Editing a nanobody against micrococcal nuclease

The starting design is a 119-residue nanobody that rests its three binding loops, CDR1 to CDR3, against a loop and neighbouring helices of micrococcal nuclease from Thermoactinomycetaceae. All structures and binding effects described here are computed predictions, not measurements.

Target sequence: MKRGFQLFLLVLLMAVSGCQLPSELDGLPLSETEHNQSESRNGKVLRVIDGDTLLVDVEGSKEKVRLIGVNTPETRHPEIGAQYFGKEASRYTEERLQGKRVRLETDVEERDRYGRLLAYVWLGDELFNATLIEEGMAQVMTVPPNEHYRDRFQQLQNEARKKGVGMWKEKGREGRDVEDCSGEIKGNITGDGDRIYHTRESPQYEVTQPERWFCTEKEAKAAGFRPPKGVR

Starting nanobody: EVQLVESGGGLVQPGGSLRLSCAASGFPLEVYGMSWVRQAPGKGLEWVATISGMNGNTDYVDSVKGRFTISRDNAKKSLYLQMNSLRAEDTAVYYCARLDGGRYNIVYRGQGTLVTVSS

Predicted starting complex, target first:
Amino acid sequence: MKRGFQLFLLVLLMAVSGCQLPSELDGLPLSETEHNQSESRNGKVLRVIDGDTLLVDVEGSKEKVRLIGVNTPETRHPEIGAQYFGKEASRYTEERLQGKRVRLETDVEERDRYGRLLAYVWLGDELFNATLIEEGMAQVMTVPPNEHYRDRFQQLQNEARKKGVGMWKEKGREGRDVEDCSGEIKGNITGDGDRIYHTRESPQYEVTQPERWFCTEKEAKAAGFRPPKGVR
Amino acid sequence: EVQLVESGGGLVQPGGSLRLSCAASGFPLEVYGMSWVRQAPGKGLEWVATISGMNGNTDYVDSVKGRFTISRDNAKKSLYLQMNSLRAEDTAVYYCARLDGGRYNIVYRGQGTLVTVSS
């Protein structure tokens, strides 16, 4: 009479019972509990205007919402035509946010001069502004005083450029790798075809959406870019 | 393609500890909110813990507060659940999950790792 044999039978019975449950668990909704911050407002995305601009129903009021810290490529540019990822960025934002509930977090300045609500847009626990940069759907555009995520967004952009994702694929890279440069220089091509570069000391640096990046002013000048009027 | 692979489960005595790991690939772990969820035998799926993308804010179901800690290592592309002071009612299959629009709407999860808390 061996006591050890009876213990193994009990263990085997428990293992068989575990195999019958998993087939109905995929896609099951969980009960909601929203993580609220005191400086946040809830809304429903009514329409995606473009990759960085939404129409949101905020507690019964329709608000144009501009995503802080990012700029998506334009769908049309007079000089360079349809932006390389302008339609893709707009489609991406529509696919992710259209009809969704979001949480809007403001920074220091809550509205721009056009009256748009400036916000970080949370889709659950995902900061969508950061996702746009990481996927290469937007560039960093920091407009003081709204700088809460500036360093993190710049880091994400550097990583996206290094990985070559979204607009940073081989056709989207121009000039030198940003990681090899200190004091990144922005090369802007205006609607009239003017080639203007901005250093970090330029008043327009933070708001400029570059078509090209340079390490030095010498490189920018060699590529046919000039400084803004009134700057050496 | 998104992949989540859990590990670190096993048999442990009540009051013991385990650390679960989740290797994430196909997406940037840092940017998205991540959760641990569990299913006890014969029960529904229960949310355990969440870590938010970017700011790293954490939240827990009340039954595990003070005992469990969610964390991540973005360089290793890994999510963790440190489980201390384990109880019999913590026995479950634990899943690493990426949720869409909320903590309870699973879009991606792994195969799970079994934790058994028994004398």

Numbering runs sequentially along each chain, with no antibody scheme. In CDR1, P28 touches target E134, V31 nestles against target A130, T131, E134 and L156, E30 forms a salt bridge with target R152, and Y32 hydrogen-bonds to target E135. In CDR2, M54 lies in a largely hydrophobic patch and N55 leans on target W122. The target's loop residue D125 meets the binder's G33, T50, S52, G53 and R103. Each variant is made from, and compared with, the best design so far, called the parent sequence.

What does M54Y do in CDR2?

Result: The modelled interface deteriorates sharply. Methionine fits against target L127, A130, R152, F153 and L156, with a backbone hydrogen bond to R152, whereas the tyrosine variant cannot be placed reliably. A rigid ring probably cannot follow the contours that a flexible chain can.

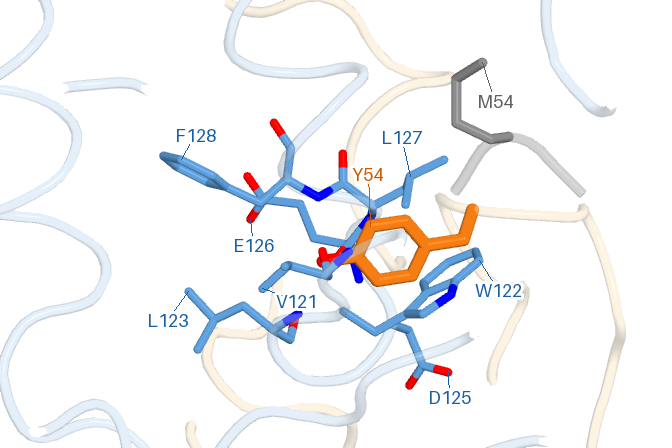
M54Y overlaid on the parent pose near target W122, D125 and L127, with the old side chain gray, the new one orange and target residues blue. The close-ups each come from a single predicted structure, whose polar contacts are dashed; only those that persist from model to model count as bonds in the text.

How does R103T in CDR3 compare?

Result: The predicted effect is about neutral, and the parent sequence stays. The salt bridge to target D125 goes, and threonine finds no lasting partner. The pose shifts, bringing binder L45 against target L25 and binder W47 against target L28, which may offset the loss.

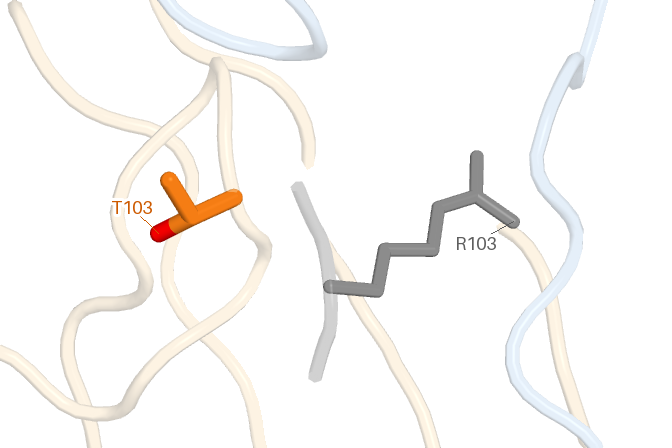
R103T, with the old binder overlaid on the new pose and no target residue near enough to draw.

What if N55G in CDR2 is combined with R103L?

Result: The predicted effect is strongly negative. The original side chains meet target W122 and D125 respectively, and without them no dependable pose emerges. Since threonine is tolerated at 103, suspicion falls on the glycine, but leucine may behave differently and neither edit is isolated.

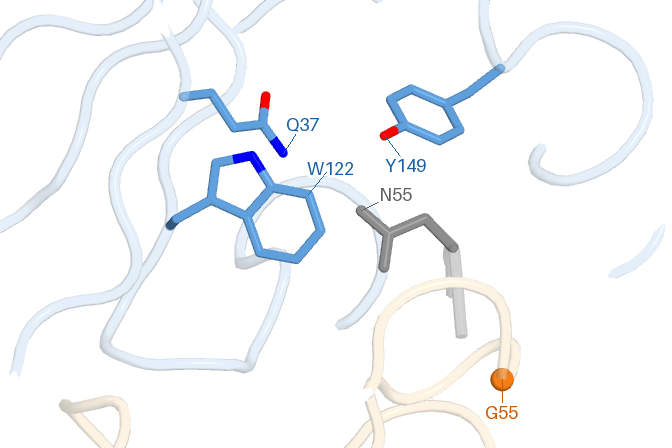
N55G overlaid on the parent pose, with target Q37, W122 and Y149.

What follows from Y104H in CDR3?

Result: The modelled interface deteriorates greatly. The tyrosine has no stable contact with the target, yet histidine leaves the nanobody's placement uncertain. The contacts do not explain this.

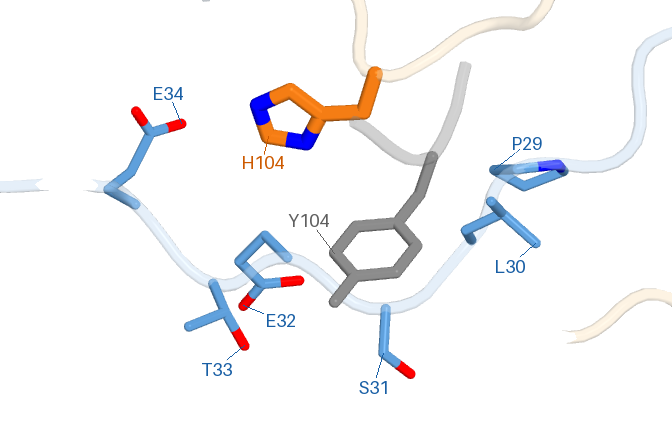
Y104H overlaid on the parent pose, beside target residues P29 to E34.

How does M54Y fare together with R103Q?

Result: This pair has a large negative predicted effect. It replaces both the methionine in the hydrophobic patch and the arginine paired with target D125, and yields no trustworthy pose. M54Y does similar damage alone, so it could be a sufficient cause.

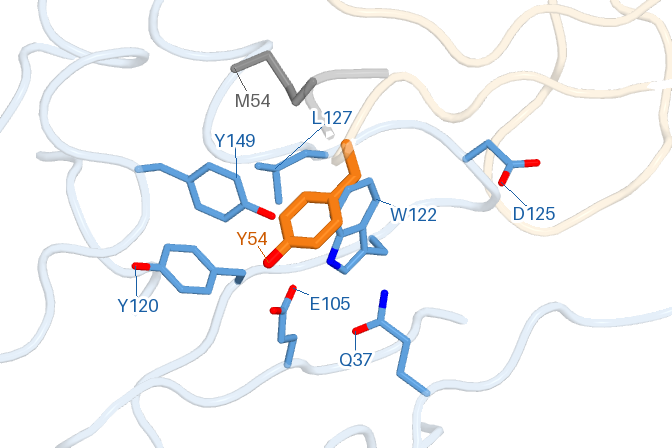
M54Y overlaid on the parent pose, near target Y120, W122, L127 and Y149.

What happens with Y104D?

Result: The modelled interface improves greatly, and this variant becomes the parent sequence. Like tyrosine, aspartate holds no persistent target contact, but binder G101 gains a backbone hydrogen bond to target E126. A small, negatively charged residue may favor a different CDR3 arrangement. Given the histidine result, merely removing tyrosine is unlikely to be the reason.

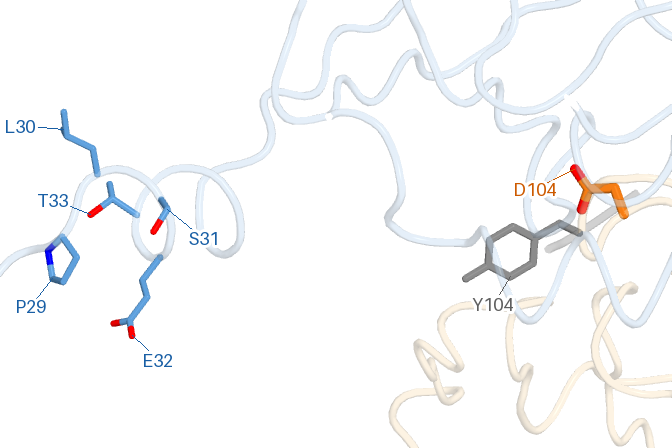
Y104D beside target residues P29 to T33.

What is the effect of S52I in CDR2?

Result: The predicted effect is severely negative. Serine sits against target D125 and hydrogen-bonds to it, while the isoleucine variant has no convincing placement. Isoleucine lacks the hydroxyl and probably crowds a charged group with nonpolar bulk.

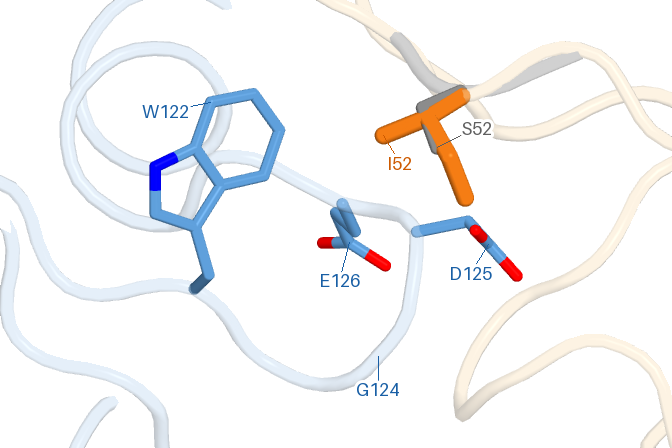
S52I overlaid on the parent pose, with target W122, G124, D125 and E126.

How does the complex respond to G102N in CDR3?

Result: The modelled interface is essentially unchanged, and the edit is not kept. Glycine only grazes target L123, G124 and D125, and asparagine brushes L123 and G124. The position appears peripheral, with room for a side chain but little for this one to engage.

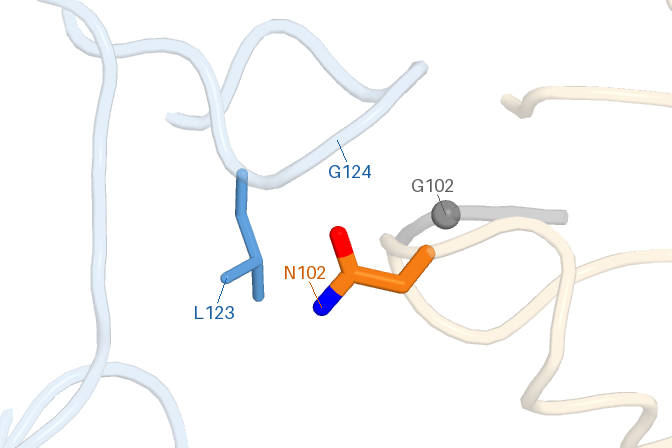
G102N, with the old binder overlaid on the new pose, near target L123 and G124.

What comes of pairing P28T in CDR1 with L99G in CDR3?

Result: The predicted effect is positive, and both edits enter the parent sequence. Threonine keeps proline's contacts with target E134 and L156 and adds side-chain and backbone hydrogen bonds to E134. Unlike proline, it has a hydroxyl and a backbone NH to offer a carboxylate. Glycine gives up leucine's faint contact with target D125 and E126, while binder V31 regains contact with target T131. The new bonds are a plausible cause, but the credit cannot be assigned to either edit.

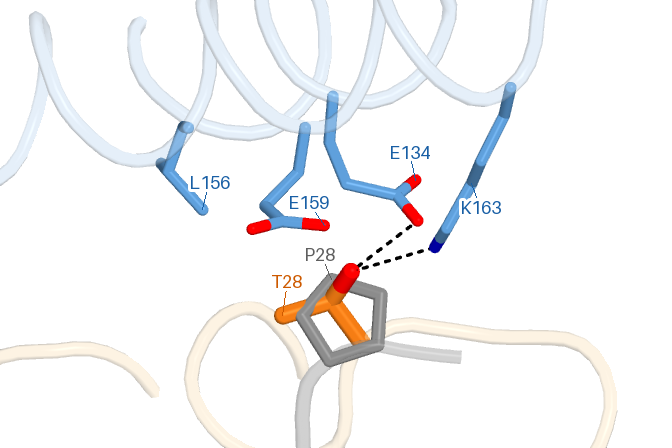
P28T with target E134, L156, E159 and K163.

What does V31S change in CDR1?

Result: The modelled interface deteriorates markedly. Valine fits against the target's helical residues A130, T131, E134 and L156, whereas serine keeps no consistent contact and the nanobody adopts a different pose. Serine is probably too small and polar to cover this surface.

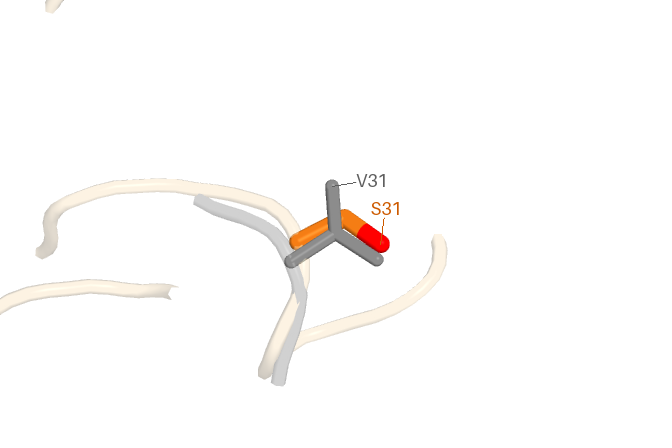
V31S, with the old binder overlaid on the new pose and no target residue within drawing range.

How do M54F and R103Y perform together?

Result: Their predicted effect is strongly negative. In the parent sequence, M54 occupies its patch, now including target Y149, and R103 pairs with target D125. The variant has no reliable pose. Poor accommodation of a ring at 54 would agree with M54Y, although the edit at 103 may contribute.

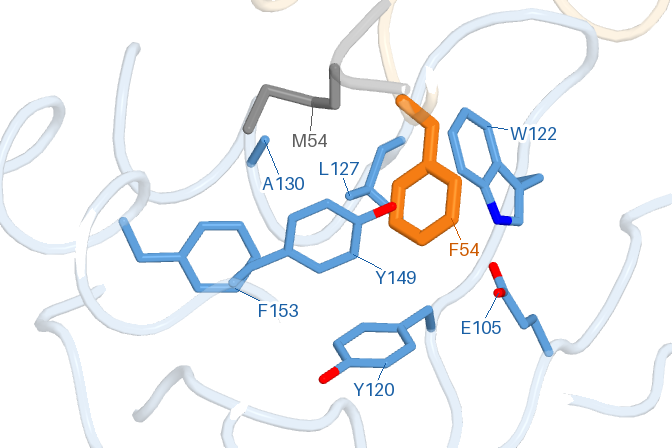
M54F overlaid on the parent pose, near target L127, A130, Y149 and F153.

And what about M54V alone?

Result: The modelled interface deteriorates steeply. Methionine's broad contact with the patch gives way to an uncertain placement. Valine is hydrophobic but short and branched, so alongside the aromatic variants it suggests that this site needs both reach and flexibility.

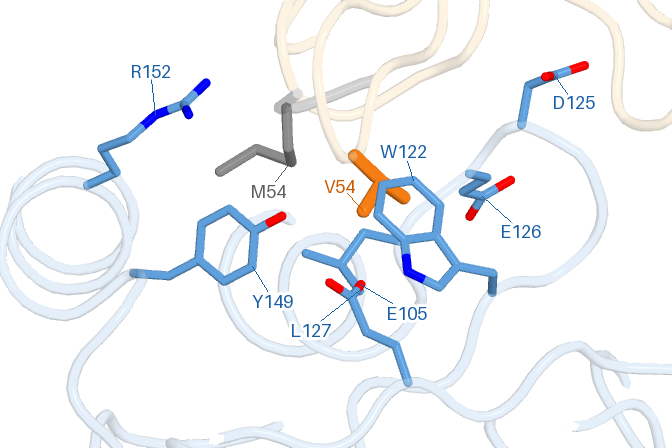
M54V overlaid on the parent pose, near target W122, L127, Y149 and R152.

Where does Y32R in CDR1 lead?

Result: The modelled interface improves, and the edit is carried forward. Tyrosine lies against target E126, T131 and E134 and hydrogen-bonds to E134 and E135. Arginine still rests on E126 and forms salt bridges with E126, E134 and E135. Matching this acidic cluster apparently outweighs the nearby positive charge of target R96 and the loss of hydrogen bonds from the binder's T28 side chain to target E134 and its G101 backbone to target E126.

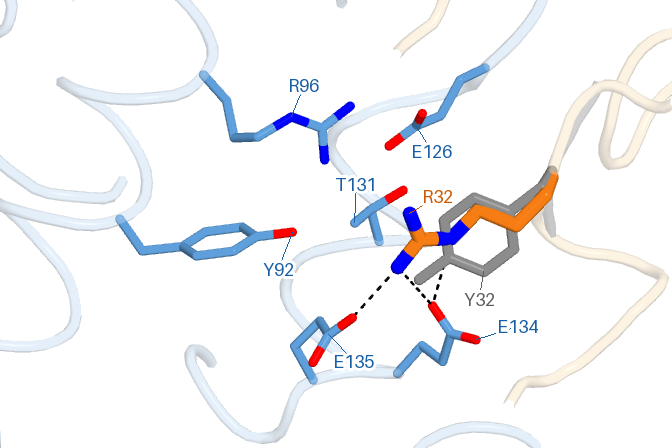
Y32R with target R96, E126, T131, E134 and E135.

What does T50H do in CDR2?

Result: The predicted effect is large and negative, so the parent sequence stands. Histidine keeps threonine's contact with target D125 and adds a hydrogen bond, but binder G33 and S52 lose their bonds to D125, and binder R32 no longer rests on target E126. Binder N55 gains a hydrogen bond to target Y149, while binder D100 presses against target R96 and nears the like-charged E126. The larger ring seems to make its own bond at the expense of the surrounding network.

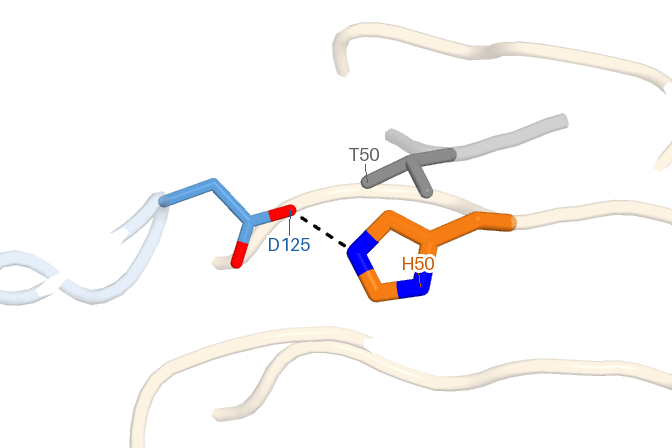
T50H with target D125.

The best design overall carries P28T, Y32R, L99G and Y104D. Its interface is confidently modelled and greatly improved over the start. In its CDR3, D100 forms a salt bridge with target R96 and G101 bonds to the backbone of target D125, although framework residue R72 sits near the like charge of target R152.

Final nanobody: EVQLVESGGGLVQPGGSLRLSCAASGFTLEVRGMSWVRQAPGKGLEWVATISGMNGNTDYVDSVKGRFTISRDNAKKSLYLQMNSLRAEDTAVYYCARGDGGRDNIVYRGQGTLVTVSS

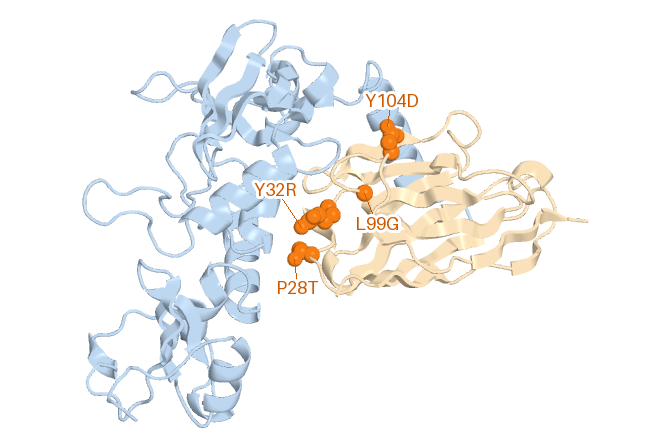
The whole final complex, with the target pale blue, the binder pale orange and side chains that differ from the start as orange spheres.

For this target, the predictions favor a binder that surrounds the loop residue D125, using backbone bonds from G33, G53 and G101 and small hydroxyl-bearing side chains at 50 and 52. They favor valine at binder position 31 against the helices, flexible methionine at 54 in the hydrophobic patch, and arginine at 32 facing the glutamates. Aspartate is preferred at 104, apparently indirectly, and threonine at 28 is favored in combination with glycine at 99. Binder positions 102 and 103 tolerate asparagine and threonine respectively. The predictions argue against rings or a short branched chain at 54, a small polar residue at 31, histidine at 104, and added bulk at 50 or 52, even when it brings a new hydrogen bond.